Side-chain replacements in a minibinder against a bacterial PH domain-containing protein

The target is a bacterial PH domain-containing protein, with the sequence: MSLNRSEQRVFDYLQGHAEERQFWVSKVQSICRGEREDAAAVLRIEPELWAYYQERSVVVPVFREAARHEGPQRTSMKNLAELLVRLWVEPRPKKKPIPPQMP

The starting minibinder has the sequence: NRPPEPLTPEQERLVEEMARFYAEREAERVGLSAEEIAEFYREMYAEEPELFADMLRDFAAVRENPNGPLAQLNGRKLMRFLARQ

Computed backbone of the complex, before any changes:
Amino acid sequence: MSLNRSEQRVFDYLQGHAEERQFWVSKVQSICRGEREDAAAVLRIEPELWAYYQERSVVVPVFREAARHEGPQRTSMKNLAELLVRLWVEPRPKKKPIPPQMP
Amino acid sequence: NRPPEPLTPEQERLVEEMARFYAEREAERVGLSAEEIAEFYREMYAEEPELFADMLRDFAAVRENPNGPLAQLNGRKLMRFLARQ
């Protein structure tokens, strides 16, 4: 599990800013509830994380300097999305197991 | 408690612009006019000046991406503040 530079900056920012983090916790959980599979949820979360990175690059100096130095090229947020699902969403139950027969 | 100084004219213009933005966006949910929301932003400045500063700073990005994550985040912050009034 390895985050690229943009992903790491977003993750670090969320860890240092509780209200930003709580917003993303709620958003990740909500998207996951709306999808049958975590992979589908990741596909919906990823572009939202990229949009957030771009928006923070306008107003947060450390993101703005990074964008200026590295250029405007889109980078993947997929590994970050997968990490956030793993950290903040309870594991999906697998197919319902048949309950053990009671004695 | 009052903030140490009045809002600047630039801050007042942004308060009015933010209020119009969210009045249009949240019209059906809250039923507040832009003037009413602007007054809540002024109360926010007085009561929670760091929250106000964060929302003011973020509005440049909200304006550029009105359906993006920061517009949603700052709408949530506004609604939470309104619920406390």

All structures and effects on binding described here come from computed models of the complex and their assessment, not from measurement.

Step 1. The replacement p.Leu70Phe gives a large predicted loss against the starting design, which serves as the first template. Leu70, in binder helix 4, lies against target Tyr52, Glu55 and Arg56 and forms a backbone hydrogen bond with Glu55. With phenylalanine, the complex cannot be modelled reliably. A rigid aromatic ring, although also hydrophobic, probably fits poorly in the space that leucine fills.

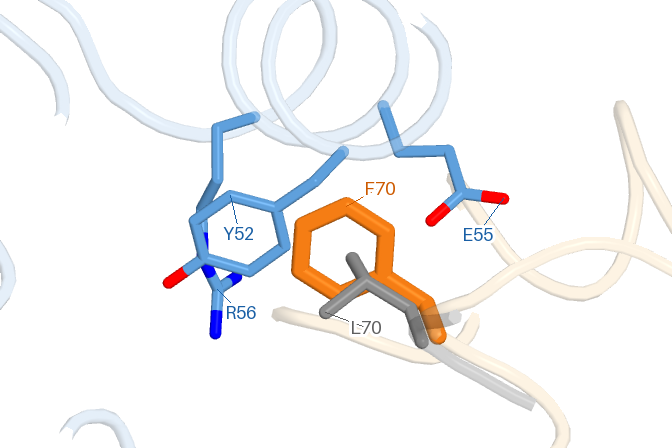
The p.Leu70Phe variant is laid onto the template's pose, with the old side chain in gray, the new one in orange, and target Tyr52, Glu55 and Arg56 in blue. Only one of the repeated predictions is pictured each time, with dashes for its possible hydrogen bonds; only those that persist from model to model count as bonds in the text.

Step 2. p.Gly68His is strongly disfavored by the calculation. Gly68 sits in the binder loop just before helix 4 and only grazes target Glu55, and the histidine variant has no well-defined placement. Glycine may matter here because it needs little room or because it allows backbone angles that other residues resist.

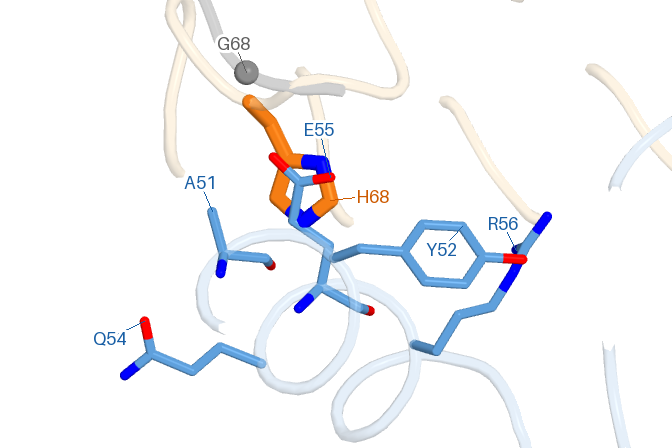
p.Gly68His is superposed on the template's pose beside target Ala51, Tyr52, Gln54, Glu55 and Arg56.

Step 3. For p.Lys77Asn, the predicted effect is strongly negative. Lys77 of binder helix 4 rests on target Glu19, whereas asparagine yields no dependable model of the complex. The shorter, neutral amide presumably lacks the reach and charge that suit the target's acidic Glu19 and Glu20.

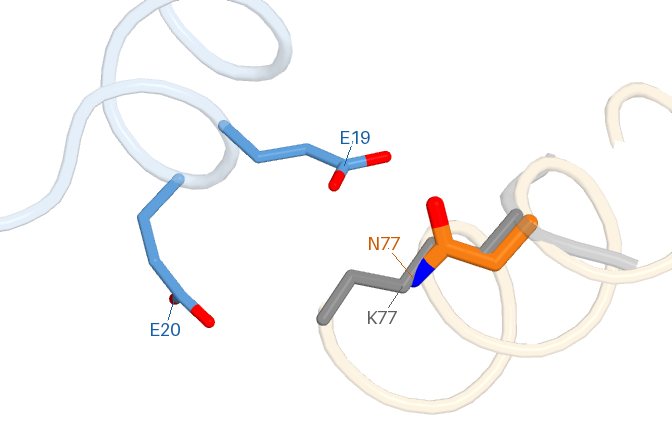
p.Lys77Asn is overlaid on the template's pose near target Glu19 and Glu20.

Step 4. A large predicted loss follows from p.Asp58Glu. In binder helix 3, Asp58 forms a salt bridge with target Arg56 while lying near the like-charged target Glu20. Glutamate preserves the charge, yet the binder's position becomes uncertain. The extra methylene may misalign the salt bridge or bring the two acids closer.

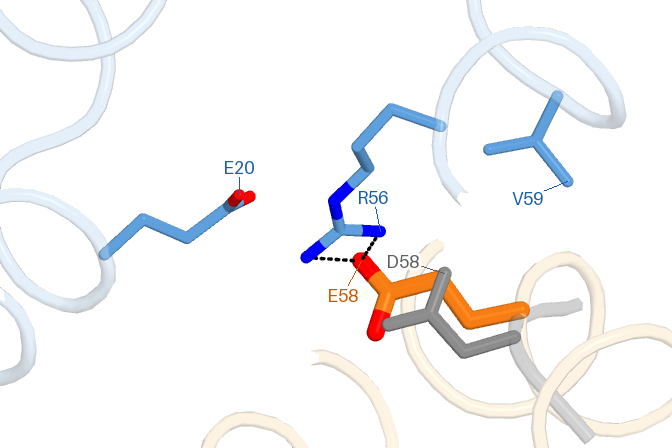
p.Asp58Glu is shown with target Glu20, Arg56 and Val59.

Step 5. p.Leu70Glu is heavily disfavored by the calculation. The packing of binder Leu70 on target Tyr52, Glu55 and Arg56 gives way to a model with no trustworthy interface. A likely cause is the cost of burying a carboxylate beside target Glu55, which the nearby arginine apparently does not offset.

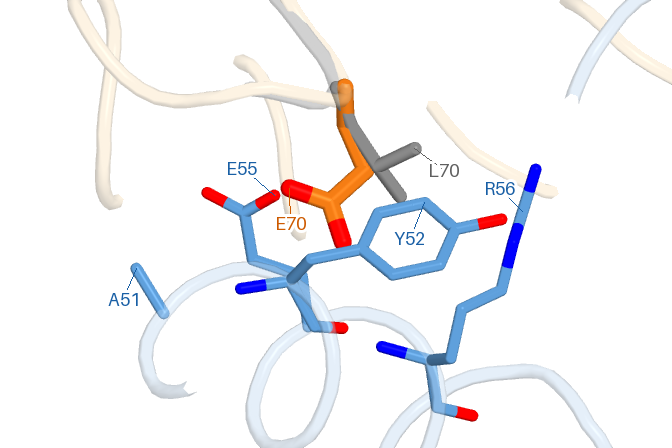
p.Leu70Glu is placed on the template's pose among target Ala51, Tyr52, Glu55 and Arg56.

Step 6. With p.Gly68Phe, the predicted effect is sharply negative. Binder Gly68 has only marginal contact with target Glu55, but a large hydrophobic group in its place leaves the binding mode unresolved. As with histidine, the result suggests that this loop position needs the small size or flexibility of glycine.

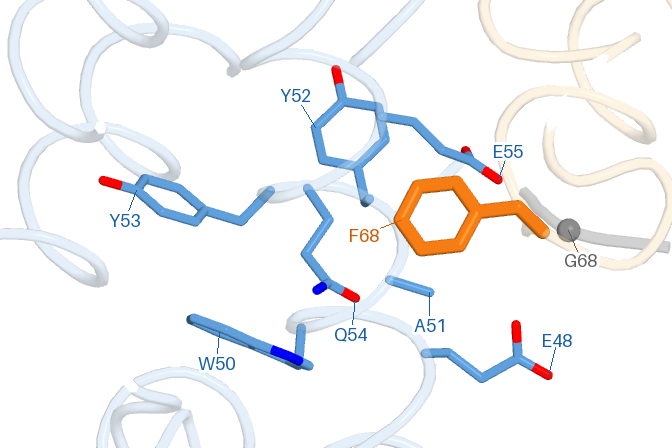
p.Gly68Phe is laid onto the template's pose alongside target Glu48 and Trp50 through Glu55.

Step 7. p.Ala61Val gives a large predicted gain and is carried into the new template. Ala61 of binder helix 3 contacts target Glu55 alone, while valine also reaches target Val58. Its two additional methyl groups plausibly fill a gap against the target helix. The gain comes despite the loss of a hydrogen bond between binder Asn65 and target Glu55.

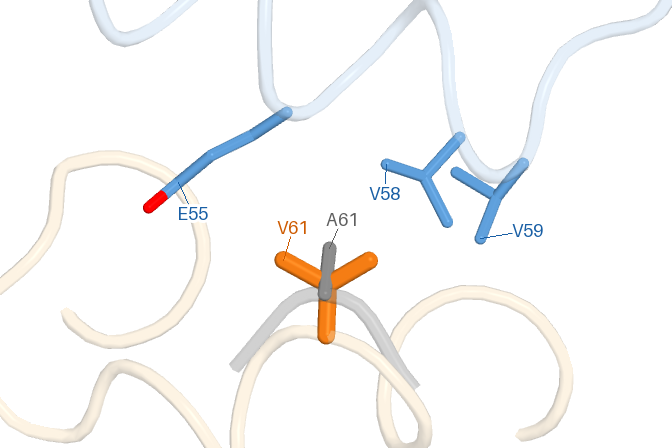
p.Ala61Val is shown with target Glu55, Val58 and Val59.

Step 8. The replacement p.Leu73His is strongly disfavored by the calculation. Leu73, in binder helix 4, sits against target Glu20 and Phe23, and no convincing complex emerges with histidine. A polar, flat imidazole is probably a poor substitute for an aliphatic side chain at this partly hydrophobic site.

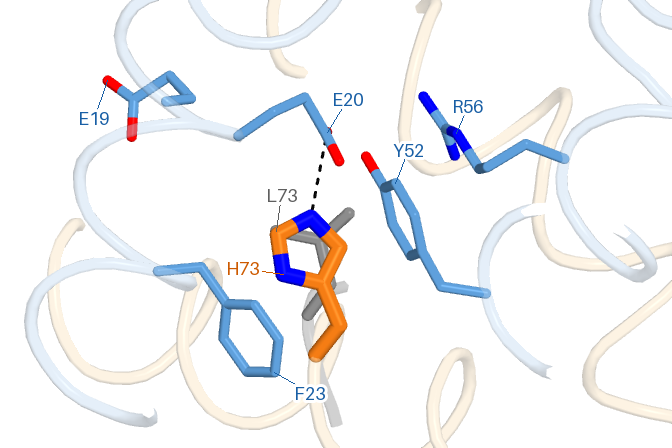
p.Leu73His appears among target Glu19, Glu20, Phe23, Tyr52 and Arg56.

Step 9. p.Val61Asn produces a large predicted loss. Binder Val61 covers target Glu55 and Val58, whereas the asparagine variant cannot be positioned with confidence. Since asparagine is similar in size to valine, the comparison suggests that valine's advantage over alanine depends on its nonpolar, branched shape and not simply on added bulk.

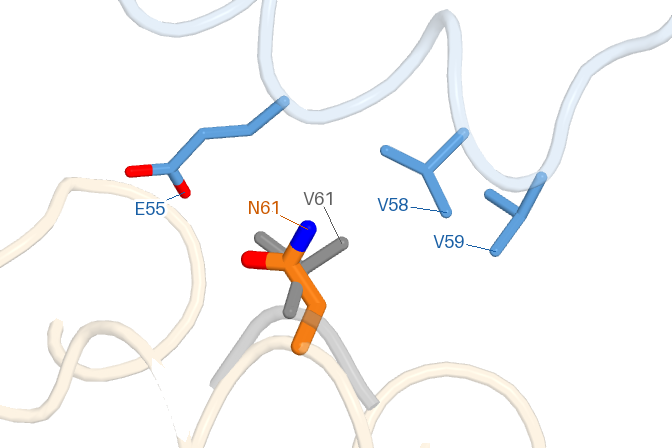
p.Val61Asn is drawn opposite target Glu55, Val58 and Val59.

Step 10. For p.Lys77Arg, the predicted effect is positive, and the variant becomes the template. Binder Lys77 by now touches target Glu19 and forms a salt bridge with target Glu20. Arginine keeps both interactions and adds a salt bridge to Glu19, probably because its broad guanidinium group can span the two acids. It remains near the like-charged target Arg56. Elsewhere, binder Asp54 comes near target Glu19, also a like charge, and binder Pro69 and Leu73 lose their packing on target Glu55 and Glu20, respectively.

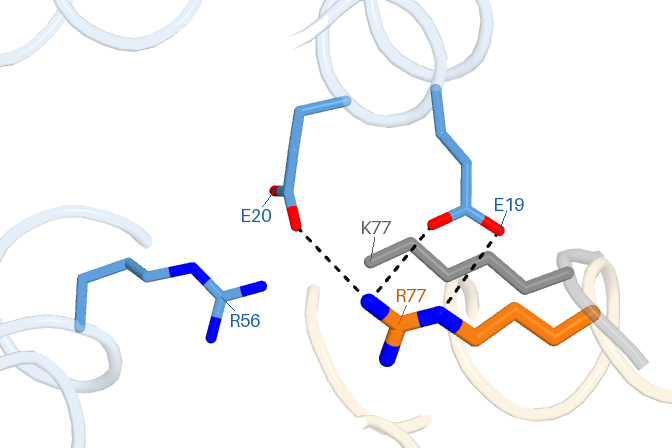
p.Lys77Arg is shown with target Glu19, Glu20 and Arg56.

Step 11. The combination p.Phe40Val/p.Arg76Phe/p.Arg80Gln is favored by the calculation, and all three replacements enter the template. In binder helix 4, Arg76 at this stage contacts only target Phe23, while phenylalanine lies against both Gln22 and Phe23. Binder residue 80 skims target Gln22 before and after, and residue 40, in helix 2, makes no persistent target contact in either form. Binder Asn65 and Pro69 also gain packing on target Glu55, as does binder Leu73 on target Glu20. Aromatic packing at position 76 may contribute, but the gain cannot be assigned to any one replacement.

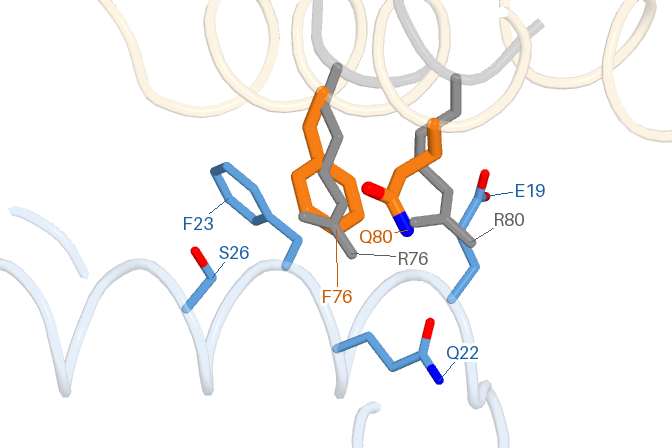
p.Arg76Phe and p.Arg80Gln are shown with target Glu19, Gln22, Phe23 and Ser26.

Step 12. p.Pro3Gly/p.Arg57Asp/p.Arg77Met gives a predicted loss and is not retained. Binder Met77 still touches target Glu19 but cannot form arginine's salt bridges to Glu19 and Glu20. In binder helix 3, Asp57 removes a positive charge from beside target Arg56 but gives up most of the contact with target Val59. Binder loop residue 3 has no lasting target contact either way. The missing salt bridges and reduced packing are plausible causes, though their effects are not separated.

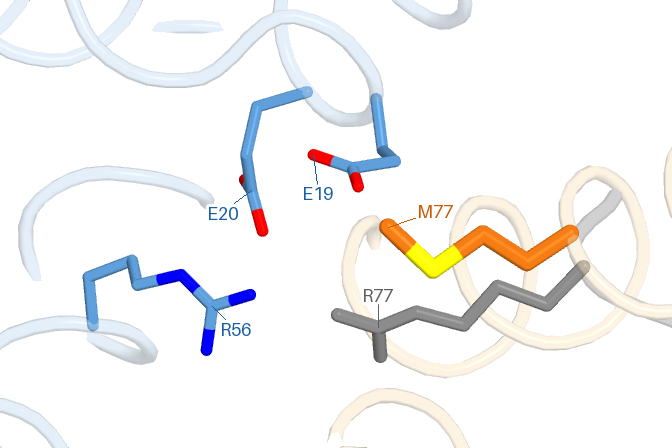
p.Arg77Met is drawn beside target Glu19, Glu20 and Arg56.

Step 13. p.Leu70Pro has a strongly negative predicted effect. The template's Leu70 both packs against target Tyr52, Glu55 and Arg56 and bonds to Glu55 through the backbone, while the variant gives no reliable arrangement of the two chains. Proline lacks both leucine's reach and an amide hydrogen, so it may compromise the packing and the hydrogen bond together.

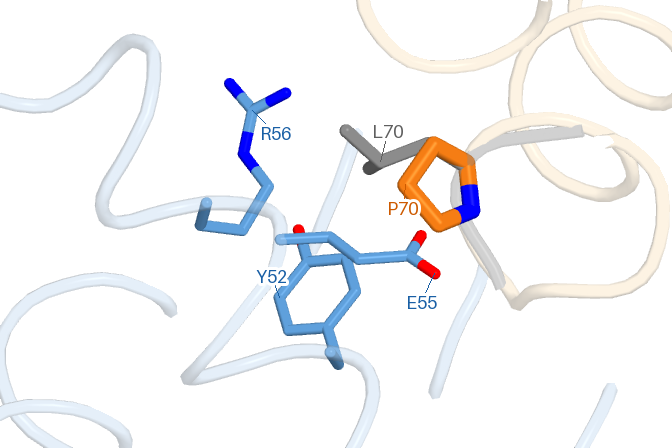
p.Leu70Pro is superposed on the template's pose with target Tyr52, Glu55 and Arg56.

Step 14. p.Phe76Lys is disfavored by the calculation. Where binder Phe76 rests on target Gln22 and Phe23, lysine only brushes these residues and Ser26, and binder Asn65 loses its contact with target Glu55. This single replacement suggests that the patch suits a broad nonpolar ring better than a flexible, charged chain.

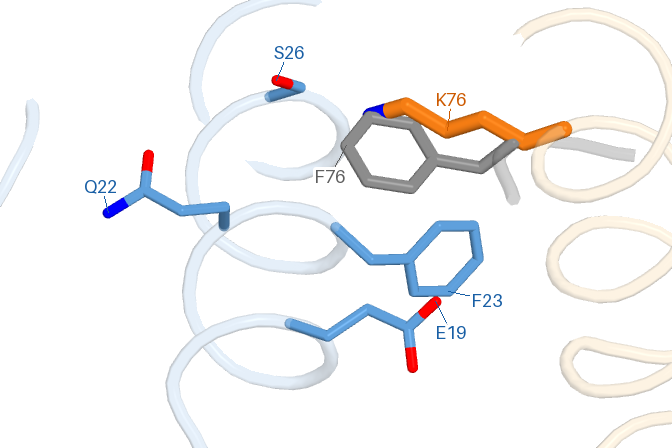
p.Phe76Lys is shown with target Glu19, Gln22, Phe23 and Ser26.

Step 15. p.Arg57Val/p.Leu73Lys/p.Phe76Ile results in a large predicted loss. In the template, binder Arg57 contacts target Val59, and binder Leu73 and Phe76 both lie against target Phe23. The variant's model is too uncertain for contacts to be assigned. A charge at position 73 is a reasonable suspect, given the result with histidine there, but the other replacements may share responsibility.

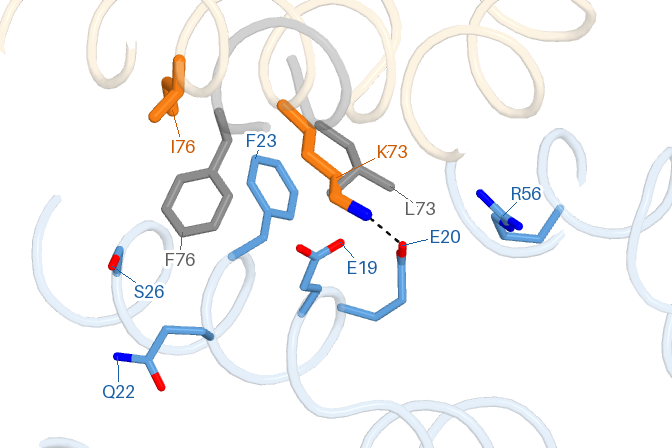
p.Leu73Lys and p.Phe76Ile appear with target Glu19, Glu20, Gln22, Phe23, Ser26 and Arg56.

Step 16. With p.Arg57Val alone, the predicted effect is about neutral, and the template is unchanged. Valine keeps the contact with target Val59 and removes a like charge near target Arg56, and binder Asp58 is no longer close to target Glu20. However, binder Val61 loses its packing on target Val59, and binder Arg77 its salt bridge to target Glu20. These changes may roughly cancel. The loss in step 15 therefore probably involves position 73, position 76 or both.

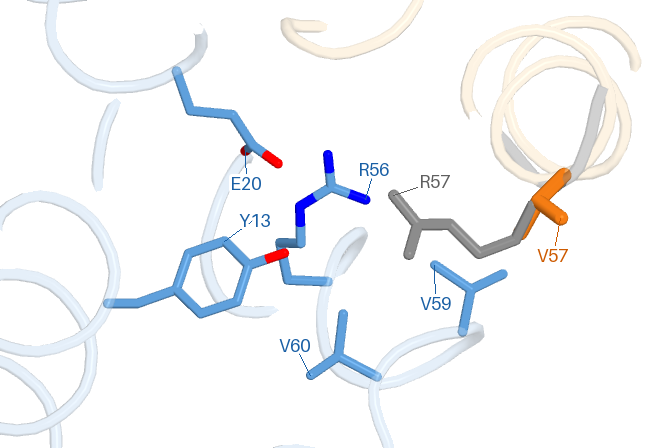
p.Arg57Val is shown with target Tyr13, Glu20, Arg56, Val59 and Val60.

Step 17. p.Gln72Glu is neither favored nor disfavored by the calculation and is not carried forward. Gln72 of binder helix 4 touches target Phe23 and forms a hydrogen bond with target Lys27. Glutamate keeps the packing and converts that bond into a salt bridge. Any benefit may be offset by its closeness to target Glu48 and by the lost contact between binder Asn65 and target Glu55.

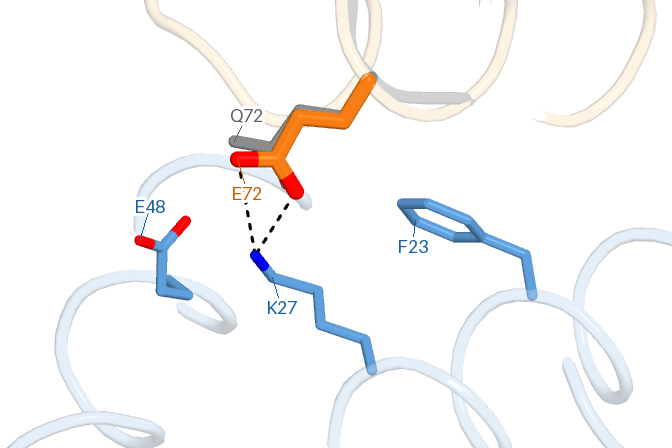
p.Gln72Glu is drawn with target Phe23, Lys27 and Glu48.

Step 18. p.Arg57Leu brings no appreciable predicted change, so the template keeps arginine. Leucine also lies against target Val59, without placing a positive charge near target Arg56. Meanwhile, binder Val61 and Asn65 lose their packing on target Val59 and Glu55, respectively, and binder Arg77 loses its salt bridge to target Glu20. Position 57 appears to accept quite different side chains that can reach target Val59.

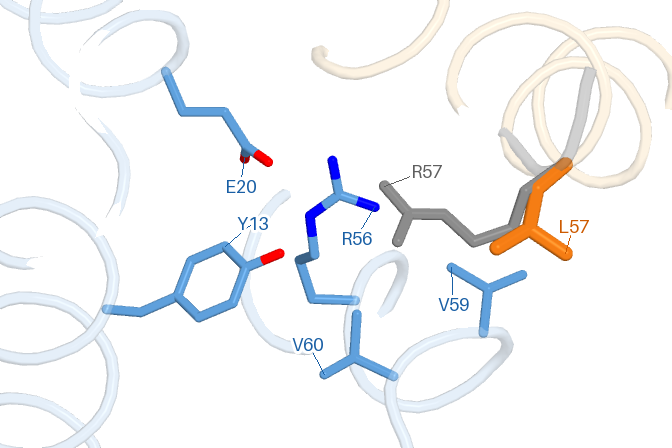
p.Arg57Leu is shown with target Tyr13, Glu20, Arg56, Val59 and Val60.

The best design in the series is that of step 11. It carries p.Phe40Val/p.Ala61Val/p.Arg76Phe/p.Lys77Arg/p.Arg80Gln, has a confidently modelled interface and represents a large predicted gain over the starting design.

Its sequence is: NRPPEPLTPEQERLVEEMARFYAEREAERVGLSAEEIAEVYREMYAEEPELFADMLRDFAVVRENPNGPLAQLNGFRLMQFLARQ

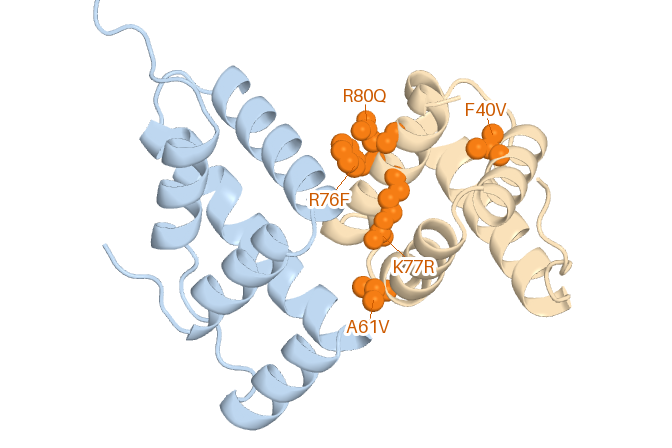
The whole final complex is shown with the target in pale blue, the binder in pale orange and the side chains that differ from the start as orange spheres.

For this target, the predictions favor an interface carried by binder helices 3 and 4, with closely fitted nonpolar side chains flanked by salt bridges. Binder Val61 lies against target Glu55, Val58 and Val59, and binder Leu70 against target Tyr52, Glu55 and Arg56, with Pro69 beside it. Binder Leu73 and Phe76 cover the region around target Phe23. Among the binder's charged residues, the calculation prefers arginine at 77, facing target Glu19 and Glu20, and the short aspartate at 58, facing target Arg56. There is more freedom at binder position 57, where arginine, valine and leucine fare alike, and at 72, which accepts glutamine or glutamate. The predictions argue against bulky rings in place of binder Gly68, polar residues at 61 or 73, phenylalanine, glutamate or proline at 70, a longer acid at 58, lysine at 76, and removal of the positive charge at 77.